The target is type II secretion system protein G from Methylophaga, possibly just one domain of it: MLSIIFIAFINNYDTTDTKLTAQENVLRHELIVMRSAITQYHSVMNTYPHSLEQLVDTGYLRHIPVDPITNSHETWELIRHAETDEVISDVRSGSRLMSSKGTPYSDW

The starting design is a 91-residue minibinder: SEKEEIEELVEEFIELLKLIESDDALVKSFKSQYKKLEKKNKPNVPLVIALIRPYVDEYKLNDDLTPEKRKELEKFDKKLQKMEERYKKNQ

A model of the two together, with the target as the first chain:
């Protein structure tokens, strides 16, 4: 009896975590790809790009991805160099929601 | 040769992605990025490392990797670090 209840609990918990984990994996993958595009641009051009659109226009990024947390490709937070606002060095989710790990998506 | 080093590095990294990821989405993304690098630039080891390094760095911060996956990641990262040192010294 306890084994059946325990198994049911584990299966239900695992299913719920799988859906959230899938969305969070998509976000993590998208951040990796955009960051790699920024790094590639910098390695070739010896400067950082001005925007995600520049990465697409120059062929370093296929498209600006949709953030799975906000459902928008327009909500990415661009991290700019402190002494110049003209270039981006990093990108983060624009969502202030808390992730399953207890950290805001905007801190990933 | 540099060409042989690049081919080996890319092949090994693709195998690492296949080990870590449950599907092929990132493998496809990486292959697309690498094809664009070849089209836009003549690949060299520093450029290929610059493509790969962000992936490895993100995985190193991922606390959900199994011990087996983390061991293979660390093995690959040690190889990557040795290549980074070699090409830095040859400047």
């Amino acid at each position: 009896m306890l084994s059946i209840i325990f198994i049911a609990f584990i299966n239900n918990y695992d299913t719920t975590d799988t859906k959230l984990t899938a969305q969070e994996n998509v976000l993590r993958h998208e951040l990796i790809v955009m960051r790699s595009a920024i790094t590639q641009y910098h390695s070739v051009m010896n400067t950082y790009p001005h925007s995600l659109e520049q990465l697409v226009d120059t062929g370093y990024l296929r498209h600006i991805p949709v953030d799975p947390i906000t459902n928008s490709h327009e909500t990415w937070e661009l991290i700019r160099h402190a002494e110049t606002d003209e270039v981006i060095s990093d990108v983060r989710s624009g969502s202030r929601l808390m992730s399953s790990k207890g950290t805001p998506y905007s801190d990933w | 040769s540099e060409k042989e080093e690049i081919e080996e590095l890319v092949e090994e990294f693709i195998e690492l992605l296949k080990l870590i990821e449950s599907d092929d989405a990132l493998v496809k993304s990486f292959k697309s990025q690498y094809k664009k690098l070849e089209k836009k630039n003549k690949p060299n080891v520093p450029l290929v490392i610059a493509l790969i390094r962000p992936y490895v760095d993100e995985y190193k911060l991922n606390d959900d990797l199994t011990p087996e996956k983390r061991k293979e990641l660390e093995k690959f990262d040690k190889k990557l670090q040795k290549m980074e040192e070699r090409y830095k010294k040859n400047q």

The site is mostly helical. Binder helix 3 lies along target Ile32, Arg35, Ser36, Thr39 and Gln40, while helix 2 reaches target His29, Val44 and Tyr60. However plausible they look, the structures and outcomes here are computed, not measured. Every swap is made in the template, the best binder design so far.

Were the binder to carry Asn41Met + Glu58Asp + Asp63Asn, how would it fare? Likely worse than the template. The shorter Asp58 still touches target Ile32, but its salt bridge moves from target Arg35 to Arg28. Binder Met41 keeps the contact with target Val44, Asn63 has no steady partner, and helix 3 loses some packing elsewhere.

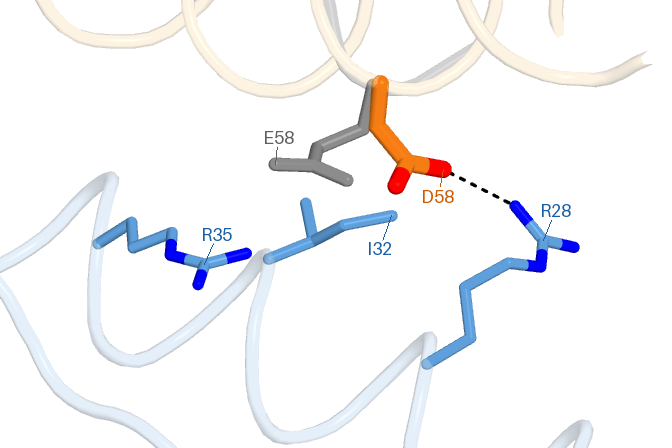
Glu58Asp, with the old side chain in gray, the new in orange, and target Arg28, Ile32 and Arg35 in blue. Each close-up shows one of several predicted models, with close polar atoms joined by dashes; a bond that most other predictions lack is treated as absent in the text.

Is the Glu58Phe + Lys69Gln mutant a stronger binder? Yes, it is predicted to be stronger, and it becomes the template. Binder position 58 trades its salt bridge with target Arg35 for packing against Arg28, Leu31 and Trp108, while keeping Ile32. Position 69 has no steady contact either way, so the gain probably comes from the ring covering a largely nonpolar patch.

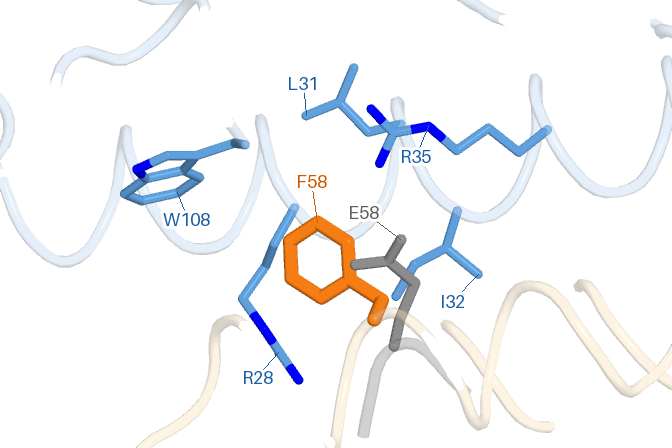
Glu58Phe beside target Arg28, Leu31, Ile32, Arg35 and Trp108.

In what direction, if any, would Gln33Glu + Leu37Phe + Leu47Phe move binding? Sharply downward in the prediction, with no reliable placement on the target. In the template, Gln33 hydrogen-bonds to the backbone of target Val33, Leu37 grazes target Gln40, and Leu47 rests on target Ser43 and Val44. A new charge or the bulkier rings may fit poorly here.

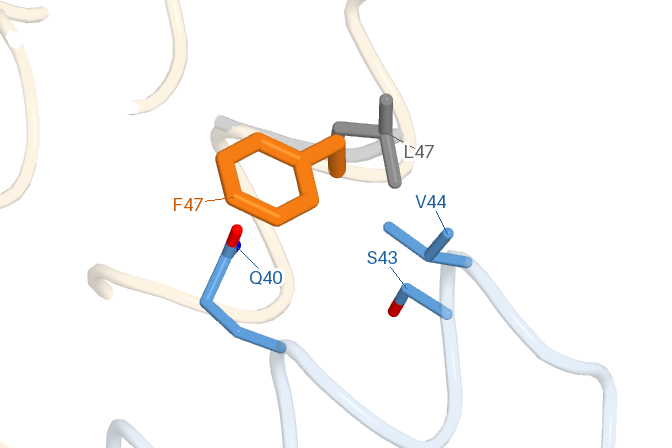
Leu47Phe, laid onto the template's pose, near target Gln40, Ser43 and Val44.

If Leu37Ala + Tyr55Met + Asp63Glu were made, would binding suffer? Yes, predicted binding suffers badly, and the complex becomes uncertain. The swaps shrink binder Leu37, remove the ring lying on target Ile32, and lengthen the acid that pairs with target Arg28 in the template. Any of these could matter.

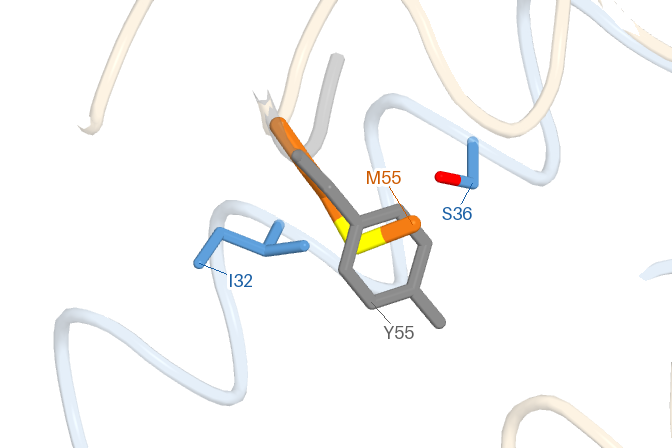
Tyr55Met, laid onto the template's pose, near target Ile32 and Ser36.

How would a binder carrying Lys40Leu + Phe58Trp + Asp64Trp fare? Likely far worse, with no dependable bound structure. Leucine cannot reproduce binder Lys40's hydrogen bond to the backbone of target Thr58. Tryptophan may be too large for the patch under binder Phe58, or ill suited to replace an acid near target Lys101.

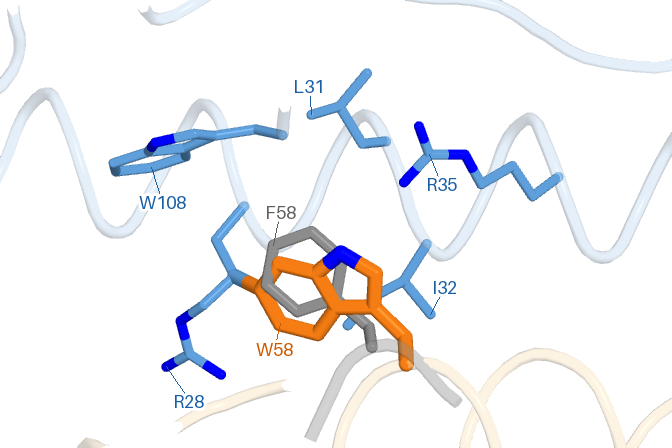
Phe58Trp beside target Arg28, Leu31, Ile32 and Trp108.

Is the Lys36Trp + Lys40Phe mutant a stronger binder? No, it is modelled as weaker. Binder Trp36 settles against target Gly59, which lysine only brushes, but position 40 loses its hold on target Thr58 and Tyr60. Binder Ala50's backbone hydrogen bond to target Thr39 also disappears, and the losses seem to outweigh the gain.

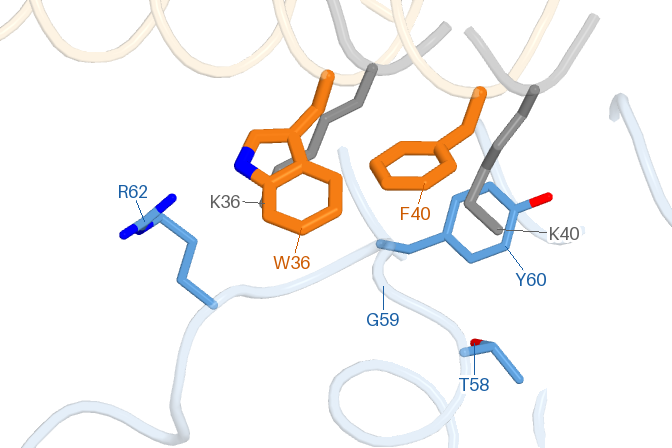
Lys36Trp + Lys40Phe near target Thr58, Gly59, Tyr60 and Arg62.

Which way, if any, would Glu21Ala + Leu26Met move binding? Neither way; computed binding stays about level, and the template is kept. Binder Met26 covers target His29 and Ile32 as leucine does. Alanine gives up Glu21's salt bridge to target Arg28 and hydrogen bond to His29, suggesting that these add little or that the methionine compensates.

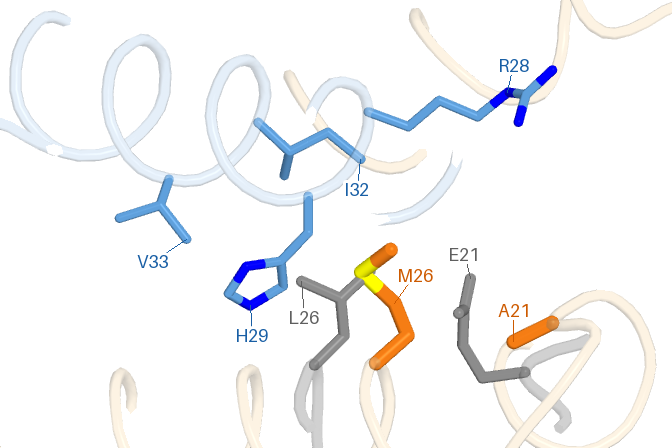
Glu21Ala + Leu26Met near target Arg28, His29, Ile32 and Val33.

If Glu21Asn + Asn41Ser + Tyr55Phe were made, would binding suffer? Yes, a large loss is predicted, with no convincing docking. Since the previous mutant manages without Glu21, suspicion leans toward shortening binder Asn41, which touches target Val44, or removing the hydroxyl of binder Tyr55. The contacts show no specific role for that hydroxyl, however.

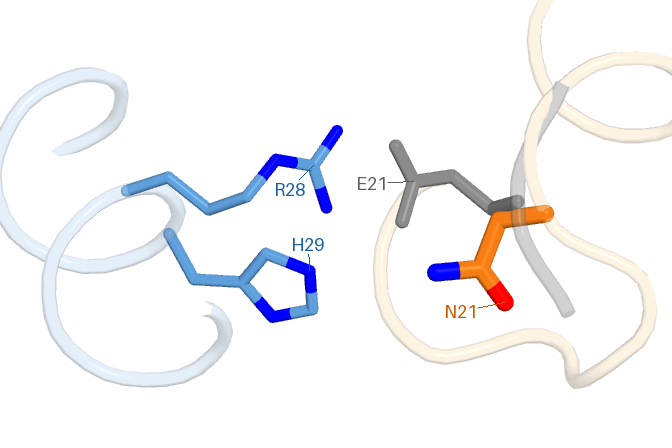
Glu21Asn, laid onto the template's pose, near target Arg28 and His29.

Were the binder to carry Ala25Asn + Gln33Tyr + Tyr55Trp, how would it compare? Likely far worse, and its position on the target is unclear. All three side chains grow, so crowding is plausible where the template approaches target His29, Val33 and Ile32.

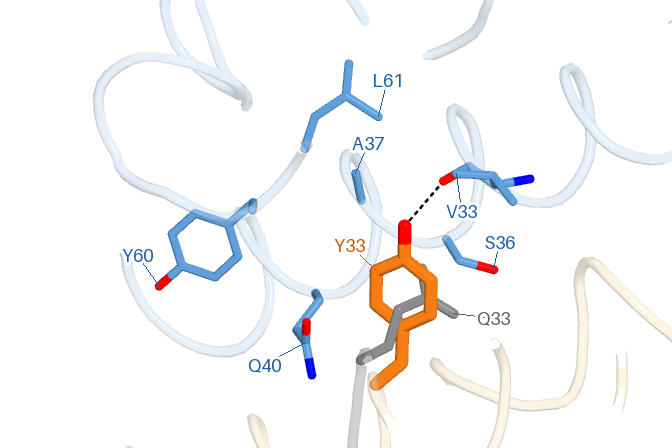
Gln33Tyr among target Val33, Ser36, Gln40 and Tyr60.

Does Pro54Asn + Asp63Gln make a stronger binder? No, it is predicted to be much weaker, without a trustworthy pose. In the template, Pro54's compact ring sits against target Arg35, Ser36 and Thr39, a fit that polar asparagine may not match. Neutral Gln63 also cannot form the salt bridge to target Arg28.

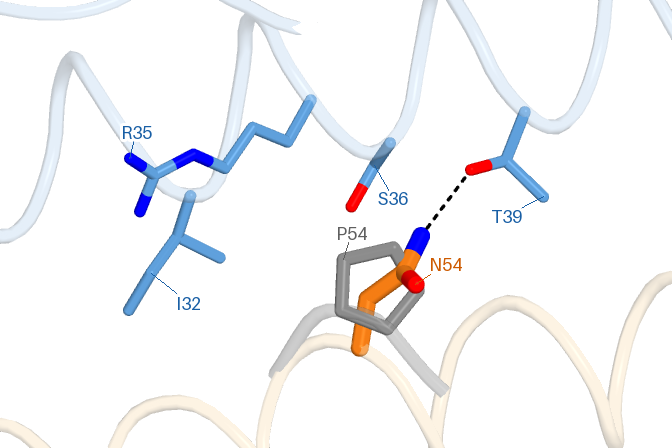
Pro54Asn beside target Ile32, Arg35, Ser36 and Thr39.

In what direction would Leu26Trp + Leu51Ser + Pro54Val move binding? Steeply downward as modelled, leaving the arrangement unresolved. The binder gains bulk beside target His29, loses the leucine lying against target Gln40, and again loses its proline. This hints that Pro54 matters, without isolating it.

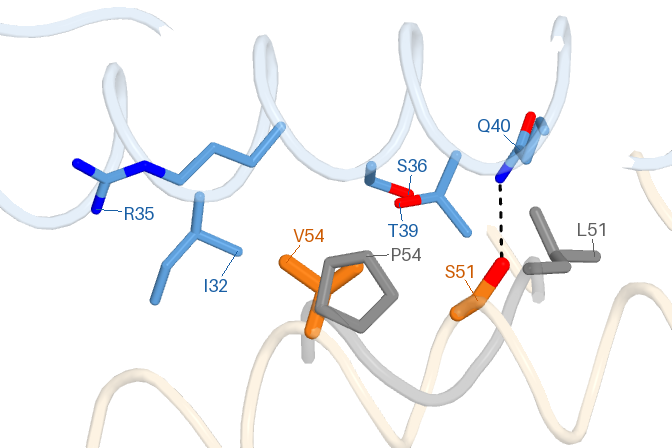
Leu51Ser + Pro54Val near target Arg35, Ser36, Thr39 and Gln40.

If Lys36Met + Leu51Met were made, would binding suffer? No, it is expected to improve, and this mutant becomes the template. Binder Met36 packs against target Leu61 and Arg62, where lysine makes only glancing contact. Met51 keeps leucine's backbone hydrogen bond to target Ser36 and its packing against Gln40. Flexible, nonpolar methionine may adapt well to these surfaces, though neither swap can be credited alone.

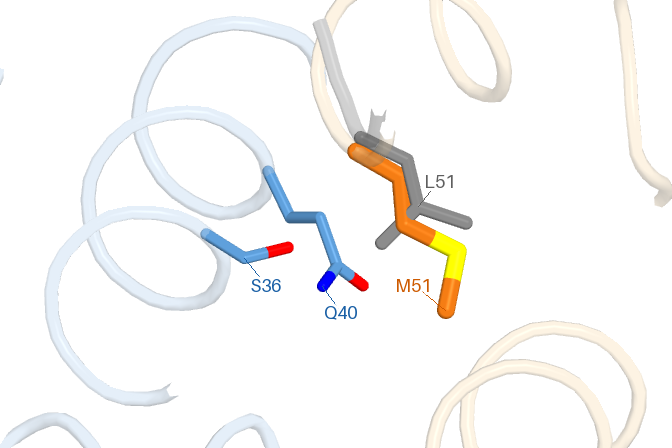
Leu51Met beside target Ser36 and Gln40.

How would the binder fare with Tyr34Phe + Leu47Phe + Phe58Leu? Likely far worse, with no well-defined complex. Leucine may be too small to span target Arg28, Ile32 and Trp108 as Phe58 does, while Phe47 may crowd target Gln40 and Val44. Binder Tyr34 has no steady target contact but could support the fold.

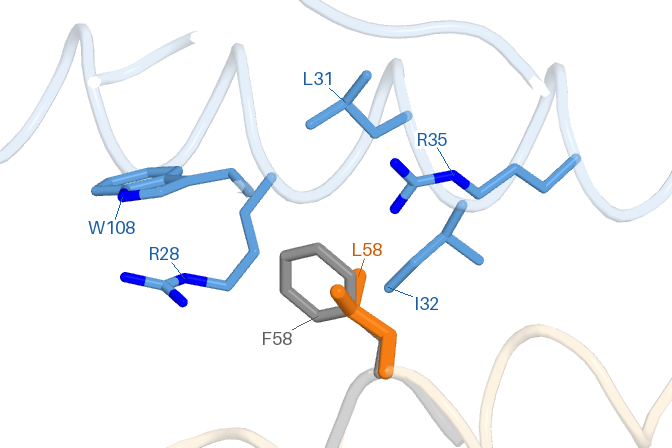
Phe58Leu beside target Arg28, Leu31, Ile32 and Trp108.

Is the Leu37Arg + Asn62Asp + Tyr87Val mutant a stronger binder? Yes, it is computed to be stronger, and it takes over as the template. Where leucine hardly reaches target Gln40, binder Arg37 hydrogen-bonds to it and to the backbone of target Gly59, and lies against target Tyr60. Binder Lys40 loses its hydrogen bond to target Thr58. The other swaps make little or no contact, so arginine's reach and polar tip are the likeliest explanation.

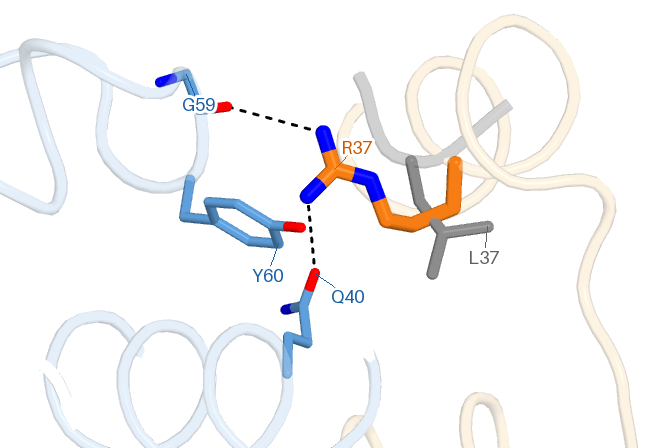
Leu37Arg beside target Gln40, Gly59 and Tyr60.

Which way would Gln33Phe + Met36Lys + Met51Leu move binding? Far downward in the prediction, with no credible placement. Both methionines revert, although Met36 has no steady contact in this template. Undoing that pair may cost something, and the ring at binder position 33 may obstruct target Gln40 and Tyr60, which glutamine only skims.

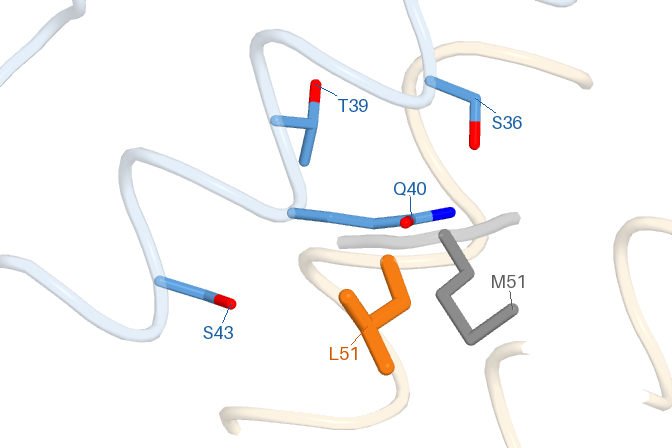
Met51Leu near target Ser36, Thr39, Gln40 and Ser43.

Would binding suffer with Pro46Ile + Ala50Gln? Yes, predicted binding falls a long way. Binder Gln50 keeps alanine's contacts with target Thr39 and adds Ser43, position 46 stays marginal, and binder Leu47 loses target Val44. These small changes do not explain so large a drop; replacing proline may disturb helix 3.

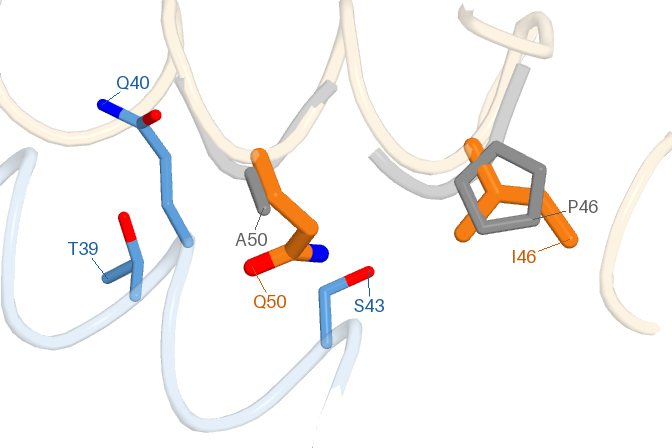
Pro46Ile + Ala50Gln near target Thr39, Gln40 and Ser43.

The best design overall carries Lys36Met + Leu37Arg + Leu51Met + Glu58Phe + Asn62Asp + Lys69Gln + Tyr87Val. It is predicted to bind far better than the start, with a confidently modelled interface.

Its sequence is: SEKEEIEELVEEFIELLKLIESDDALVKSFKSQYKMREKKNKPNVPLVIAMIRPYVDFYKLDDDLTPEQRKELEKFDKKLQKMEERVKKNQ

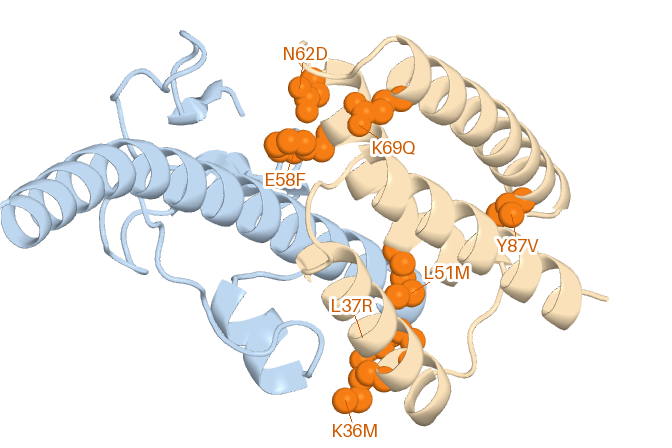
The final complex, with the target in pale blue, the binder in pale orange, and side chains that differ from the start as orange spheres.

The predictions favor a largely nonpolar face on binder helix 3: phenylalanine at 58 over target Arg28, Leu31 and Ile32, tyrosine at 55 on Ile32, compact Ala50 and Pro54 by target Thr39, and Leu47 and Met51 along target Gln40. From helix 2 they favor a long hydrogen-bond donor, Arg37, joining target Gln40 to the loop at Gly59 and Tyr60. Binder positions 21 and 26 appear more forgiving.

They argue against aromatic rings at binder positions 33 and 47, leucine, tryptophan or an acid at 58, and replacing Pro46, Ala50, Pro54 or Tyr55. Because every mutant combines swaps, each of these preferences remains an inference.